Refining a nanobody against a bacterial DUF4326 domain-containing protein

The starting design is a 120-residue nanobody that sits against a mostly helical face of its target, a bacterial DUF4326 domain-containing protein. The binding verdicts here rest on predicted structures, so poses and outcomes alike are computed, not measured.

Target sequence: MPTRIQRRRTKGWRMPPNTKYVGRPTQWGNPFTVGEEIPFLPGRKVADKRHAFSLFVGHAPLQAQLVIATRMNLRGFDLACWCPLDQPCHADVLLEIANA

Starting nanobody: DVQLVESGGGLVQAGGSLRLSCAASGFTISKYWMYWGRQAPGKGREWVSFILPLRGITAYASSVKGRFTISRDNAKNTLYLQMNNLKPEDTALYYCAKLDLRYALPLMSWGQGTQVTVSS

Computed backbone of the complex, before any changes:
């Protein structure tokens, strides 16, 4: 079963085989940035990473092109981002969409 | 055939609690994105909470975070919403929904809903 991988900055770290990076600036990145305005709610800001994740959960499955691209390009791959594995992140959502 | 039947709604005083249930048949709830949504009179539909199938990760609308808890009982094929510290603005028709992402366009199936009314 595909899983989430934490990309590291440590010396010698390499992307494992059968793994795709899904953070920014790729098309897979979470568009909801902590501290920035929420595009469809003017005057409201993304409060923290958990809030950014929750916004992505509600947004992503309604974006038909993202759903199609995710299934076509990410199905069967482990997905890497910078987020610690003990916290949910947008890559968890992409895993659910891709492998549904 | 897919059926979703909500129950547990009613009239409750502000500050009170309710637990909603959604009995599912025709599919296995643990395999799908499951939601609670709500619709207040004269307002659009709003998502409330999700539970994701593969990892069971939950998410909440900011208006209900810390007060509502989504869960499922896979043995009973039933989705729950525990609602605590209810407020008048939580008054709405609450419905559960199944999201099917196997198609190019997501398909939603939802129940008829259960009314929650929170009085001051």
């Amino acid at each position: 079963m595909p899983t989430r991988i934490q990309r590291r900055r440590t010396k010698g770290w390499r992307m494992p085989p059968n793994t795709k990076y899904v953070g920014r600036p790729t098309q897979w990145g979470n568009p909801f940035t902590v501290g920035e305005e929420i595009p469809f709610l003017p005057g409201r800001k993304v409060a923290d990473k958990r809030h950014a994740f929750s916004l992505f959960v509600g947004h992503a499955p309604l974006q038909a092109q993202l759903v199609i691209a995710t299934r076509m390009n990410l199905r069967g791959f482990d997905l890497a981002c910078w987020c610690p594995l003990d916290q949910p992140c947008h890559a968890d959502v992409l895993l659910e969409i891709a492998n549904a | 055939d897919v059926q979703l039947v909500e129950s547990g709604g009613g009239l409750v005083q502000a500050g009170g609690s309710l637990r909603l249930s959604c009995a599912a048949s025709g599919f296995t709830i643990s395999k799908y994105w499951m939601y609670w949504g709500r619709q207040a009179p004269g307002k659009g539909r709003e998502w409330v909470s999700f539970i994701l199938p593969l990892r069971g990760i939950t998410a909440y609308a900011s208006s209900v975070k810390g007060r509502f808890t989504i869960s499922r009982d896979n043995a009973k094929n039933t989705l729950y919403l525990q609602m605590n510290n209810l407020k008048p603005e939580d008054t709405a028709l609450y419905y559960c929904a199944k999201l099917d992402l196997r198609y190019a366009l997501p398909l939603m199936s939802w129940g008829q809903g259960t009314q929650v009314t929170v009085s001051s």

Numbering runs sequentially along each chain and follows no antibody scheme. In CDR1, the binder's Trp33 lies across target Val57, Pro61, Val93, Glu96 and Ile97, a largely nonpolar patch. In CDR2, Phe50 covers target Val57 and Gly58, and Ala59 meets target Ser54 and Val57. Binder residues 52 to 55 gather around target Glu96, with Leu54 and Arg55 forming backbone hydrogen bonds to it.

Binder Ile57 rests against target Phe53 and Asp92. Target Arg50 shares a backbone hydrogen bond with binder Thr58 and lies near the similarly charged framework Lys65. From CDR3, Leu99 and Leu101 reach target Pro61, and Leu101 also touches target Ile97 and makes a backbone hydrogen bond to target Arg71. Each round makes replacements in the binder, working from the best design so far.

1. Provided Ile57→Leu is present, the binder's hold on the target is predicted to tighten. This CDR2 side chain stays against target Asp92 but loses target Phe53 in this model, and binder Thr58 loses its hydrogen bond to target Arg50. Those losses do not explain the gain, though leucine, which branches farther from the backbone, may fit more comfortably. Leu57 is carried forward.

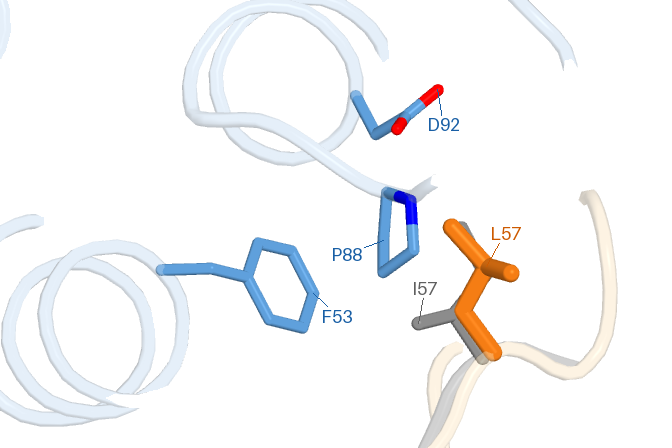
Ile57→Leu beside target Phe53, Pro88 and Asp92, with the old side chain gray, the new one orange and the target's residues blue. In every panel, a dashed line is a polar contact in that particular model; only those that persist from model to model count as bonds in the text.

2. The modeled complex suggests that Trp33→Tyr + Tyr103→Trp, versus the best design so far, greatly loosens binding. Trp33 spans the target's nonpolar patch, whereas Tyr103 in CDR3 has no consistent partner. With both replaced, the binder finds no reliable placement. Losing the broad indole ring is the likelier cause, but this round cannot separate the two. Neither is kept.

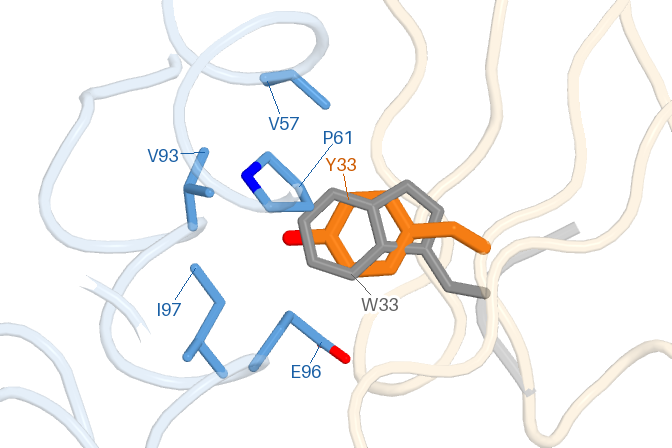
Trp33→Tyr among target Val57, Pro61, Val93, Glu96 and Ile97.

3. Trp33→Ile yields a binder that is predicted to grip the target far less firmly. Tryptophan's contacts around target Val57, Pro61 and Val93 again give way to an uncertain docking. Isoleucine is hydrophobic too, so the patch probably needs a large, flat surface as well as nonpolar character. Trp33 stays.

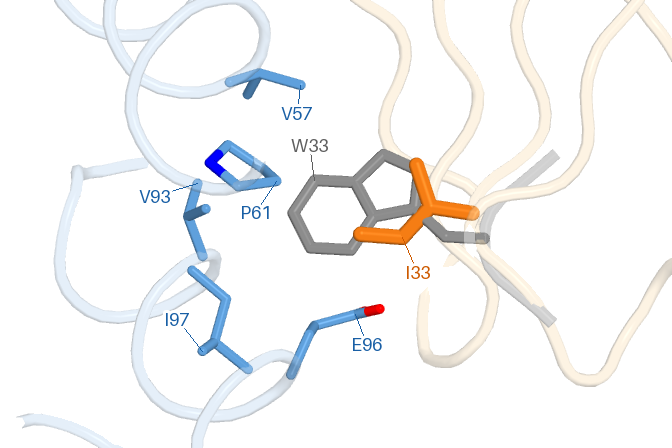
Trp33→Ile among target Val57, Pro61, Val93, Glu96 and Ile97.

4. With Ala59→Tyr present, the binder's hold is expected to loosen sharply. Alanine's methyl group sits close against target Ser54 and Val57, and the tyrosine variant cannot be placed with confidence. A bulky ring plausibly has no room where the proteins approach so closely. Ala59 is retained.

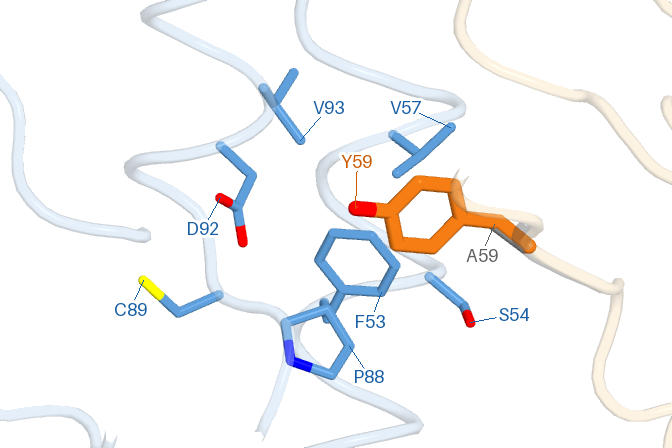
Ala59→Tyr laid onto the earlier design's pose, near target Phe53, Ser54, Val57 and Asp92.

5. Modeling suggests that Leu57→Lys weakens binding greatly. Leucine lies against target Asp92, so a positive charge might seem a natural partner, yet no dependable complex emerges. The site may favor compact nonpolar packing over a flexible, charged chain that must shed water to fit. The replacement is dropped.

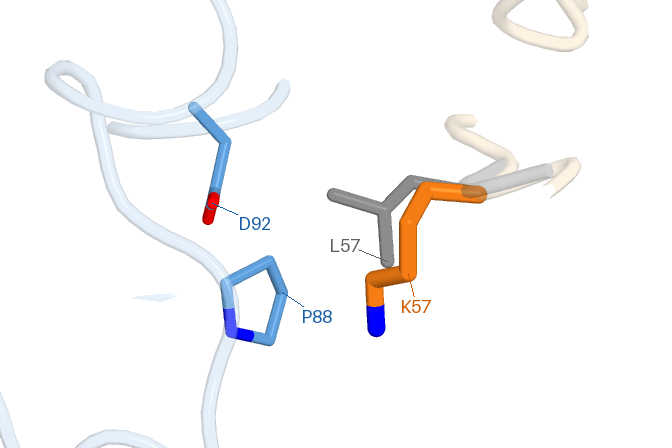
Leu57→Lys laid onto the earlier design's pose, near target Pro88 and Asp92.

6. Arg55→Lys + Arg102→Gln yields a binder with a firmer predicted grip than the best design so far. Before the change, Arg55 forms a salt bridge with target Asp92 and a backbone hydrogen bond to target Glu96, and lysine keeps only the latter. In CDR3, position 102 grazes target Arg71 either way, while binder Tyr103 gains a backbone hydrogen bond to it. Removing a positive charge near that arginine may help the loop settle, although neither replacement is tested alone. Both are carried forward.

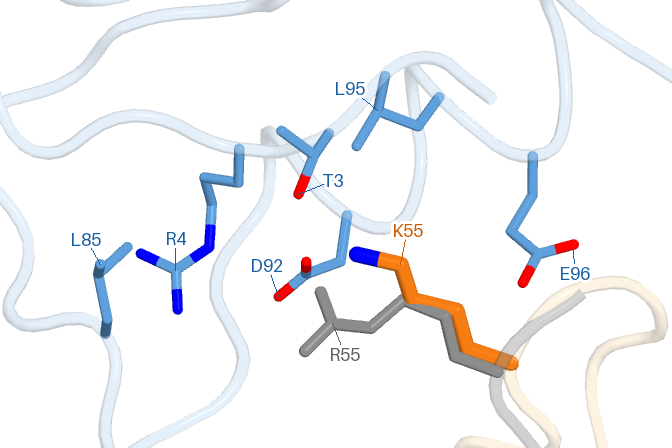
Arg55→Lys near target Arg4, Asp92, Leu95 and Glu96.

7. Provided Leu54→Arg + Gln102→Trp is present, the modeled hold loosens considerably. Leu54 nestles against target Met1, Glu96 and Asn99. Arginine keeps the Glu96 contacts and hydrogen-bonds to the backbone of target Pro2, but gives up the other two, and binder Lys55 loses its bond to Glu96. Trp102 only skims target Arg71 and Ala100. Poorer CDR2 packing, unproductive CDR3 bulk or both could be responsible, and the pair is discarded.

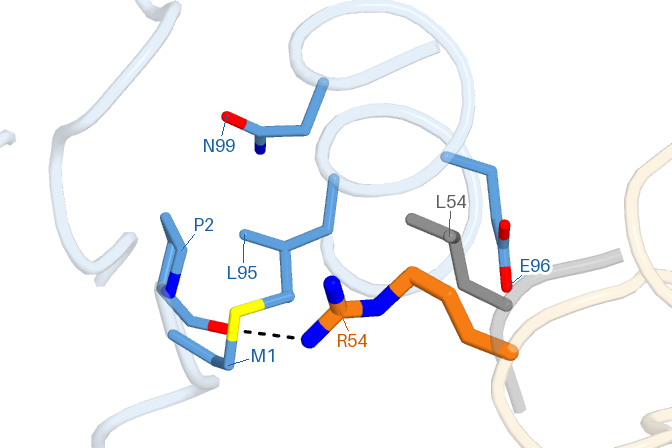
Leu54→Arg near target Met1, Pro2, Glu96 and Asn99.

8. The modeled complex suggests that Ala104→Val leaves binding essentially unchanged. This CDR3 alanine brushes target Ile68 and Arg71, and valine brushes only Ile68. At the rim of the interface, a little extra nonpolar bulk apparently buys nothing. Ala104 remains.

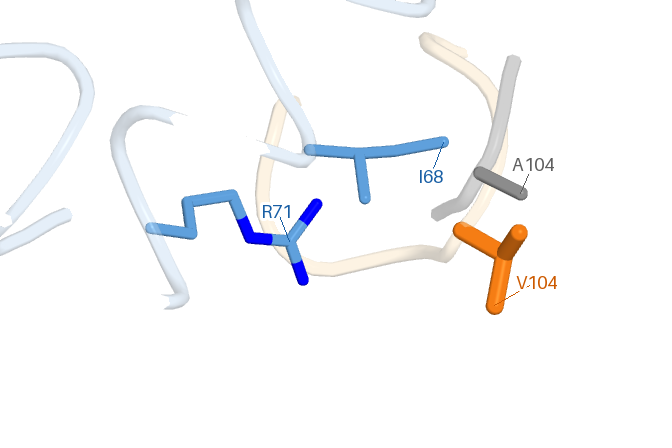
Ala104→Val beside target Ile68 and Arg71.

9. Tyr103→Phe yields a binder predicted to grip about as firmly as the best design so far. Both residues make the backbone hydrogen bond to target Arg71, which suggests that tyrosine's hydroxyl contributes little. The design keeps Tyr103.

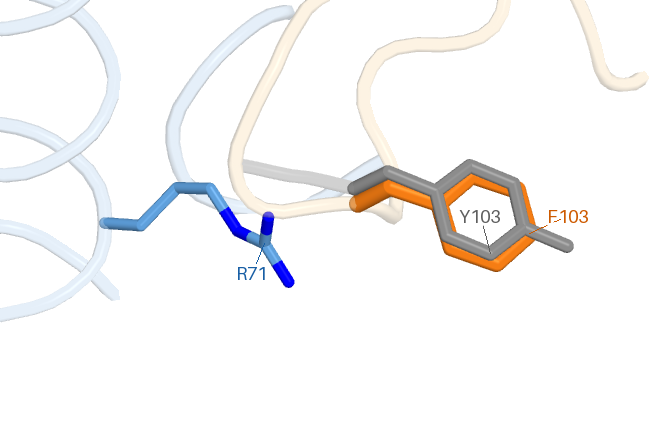
Tyr103→Phe beside target Arg71.

10. With Lys55→Asn in place, the hold is predicted to loosen a great deal. Asparagine preserves the backbone hydrogen bond to target Glu96 and even adds packing against it, so the contacts do not account for the drop. One possibility is that lysine's charge complements the acidic target Asp92 and Glu96 without a direct salt bridge. Lys55 stays.

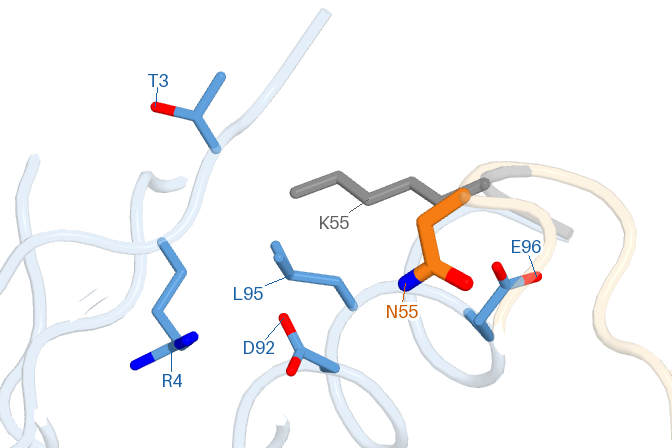
Lys55→Asn near target Arg4, Asp92, Leu95 and Glu96.

11. The model suggests that Leu57→Phe makes binding much weaker. In the best design so far, leucine contacts both Phe53 and Asp92 of the target. Phenylalanine keeps Asp92 but trades Phe53 for target Pro88, while binder Leu54 comes away from target Met1. The larger ring may nudge CDR2 out of position, and it is not adopted.

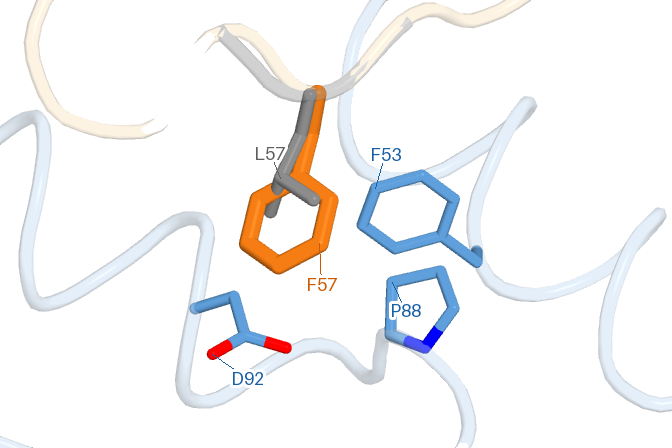
Leu57→Phe beside target Phe53, Pro88 and Asp92.

12. Leu57→Tyr yields a binder expected to grip far less firmly. Leucine's fit against target Phe53 and Asp92 is replaced by no trustworthy arrangement at all. Together with the phenylalanine result, this suggests that an aromatic ring is too large or rigid here. Leu57 is retained.

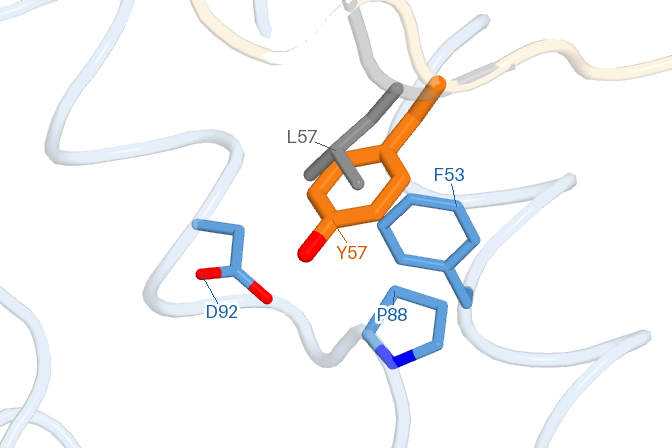
Leu57→Tyr beside target Phe53, Pro88 and Asp92.

13. Provided Leu54→Arg + Lys55→Arg is present, the computed hold loosens. Arg54 keeps target Met1 and Glu96 and bonds to the backbone of target Pro2, but loses target Asn99. Arg55 exchanges the backbone bond to Glu96 for a salt bridge with target Asp92, and comes close to the positive target Arg4. Binder Trp33 also loses target Ile97. Repulsion and lost packing may outweigh the new polar bonds, though each replacement's share is unknown. Neither is kept.

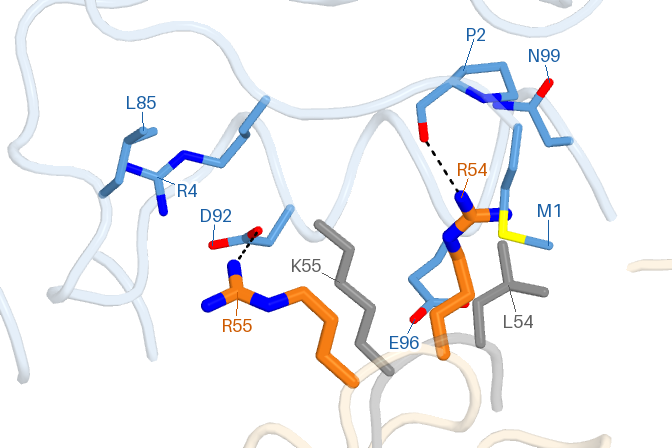
Leu54→Arg + Lys55→Arg near target Met1, Pro2, Arg4, Asp92, Glu96 and Asn99.

14. The modeled complex suggests that Phe50→Val + Tyr103→Val loosens binding severely. Phe50 covers target Val57 and Gly58, whereas valine reaches only Val57, and binder Leu57 slips off target Phe53. Position 103 keeps its backbone bond to target Arg71. Thinner packing at position 50 is a reasonable suspect, but the paired change cannot prove it. Both aromatics stay.

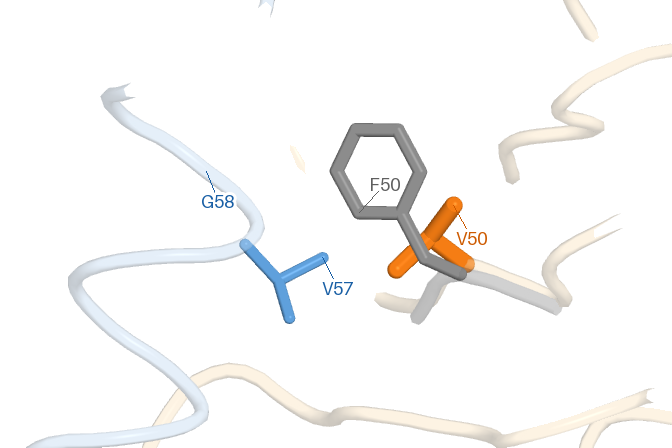
Phe50→Val beside target Val57 and Gly58.

15. Pro106→Glu yields a binder with a far weaker predicted grip. This CDR3 proline lightly touches target Pro61, and glutamate finds no lasting partner. Binder Leu101 gains contact with target Ile97, but binder Tyr103 loses its bond to target Arg71 and binder Leu54 leaves target Asn99. These scattered shifts suggest that proline's rigidity helps shape the loop, though the added charge could also matter. Pro106 remains.

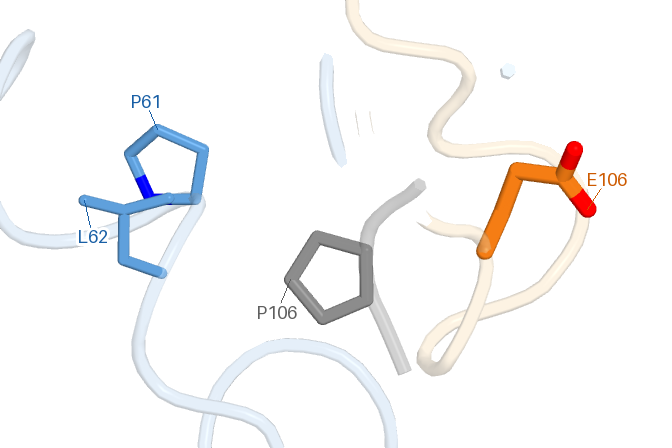
Pro106→Glu beside target Pro61 and Leu62.

16. With Met108→Thr present, the binder's hold is predicted to tighten. The CDR3 methionine makes glancing contact with target Leu62, while threonine has no consistent contact. Elsewhere, binder Leu54 exchanges target Met1 for target Ala100. The contacts offer no clear explanation, and the benefit may come indirectly through loop shape. Thr108 is carried forward.

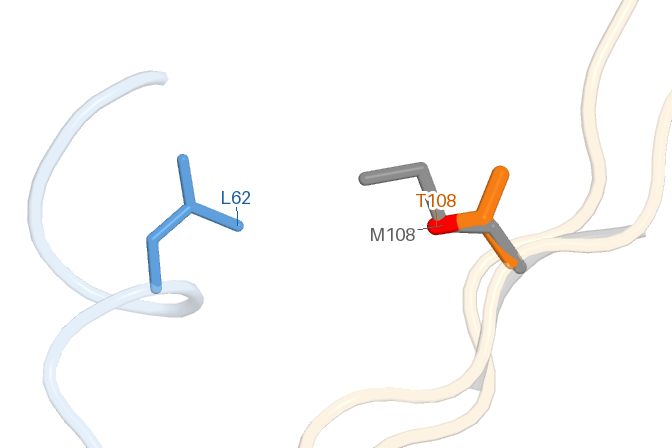
Met108→Thr near target Leu62.

The best design overall carries Ile57→Leu + Arg55→Lys + Arg102→Gln + Met108→Thr. It is predicted to bind far better than the starting nanobody, and its interface is modeled with confidence.

Final nanobody: DVQLVESGGGLVQAGGSLRLSCAASGFTISKYWMYWGRQAPGKGREWVSFILPLKGLTAYASSVKGRFTISRDNAKNTLYLQMNNLKPEDTALYYCAKLDLQYALPLTSWGQGTQVTVSS

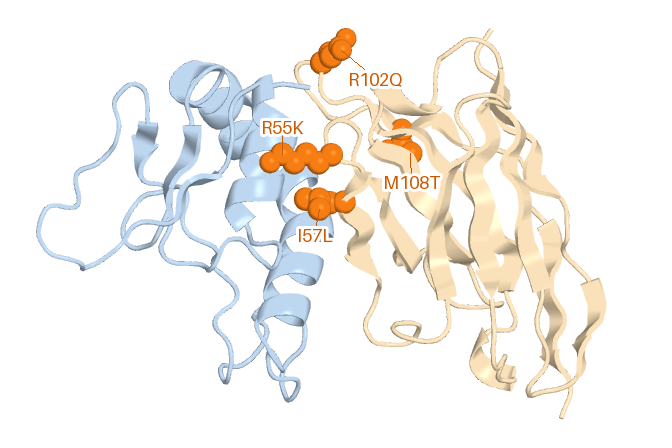
The whole final complex, with the target pale blue, the binder pale orange and the side chains that differ from the start shown as orange spheres.

Against this target, the predictions favor a nonpolar core edged with backbone hydrogen bonds. The binder's core uses a broad tryptophan at 33 over target Val57, Pro61, Val93 and Ile97, a small residue at 59, and leucine at 57 against target Phe53 and Asp92. Binder Phe50 and Leu54 also appear worth keeping, although they are replaced only in pairs. Framework Trp47 adds packing on target Ser54 and Gly58, binder Leu52 on target Glu96, and binder Leu99, Leu101 and Pro106 around target Pro61 and Leu62.

Backbone bonds link binder positions 54 and 55 to target Glu96, position 58 to target Arg50, and position 101 to target Arg71. Around them, the predictions favor lysine at 55 together with neutral glutamine at 102, proline at 106 and threonine at 108. Phenylalanine at 103 and valine at 104 are tolerated without gain.

The models argue against shrinking binder Trp33, crowding positions 57 or 59 with aromatic rings, placing lysine at 57 or asparagine at 55, and exchanging Pro106 for glutamate. They also caution against trusting a salt bridge on sight: in both comparisons involving one to target Asp92, the design without it is predicted to bind better.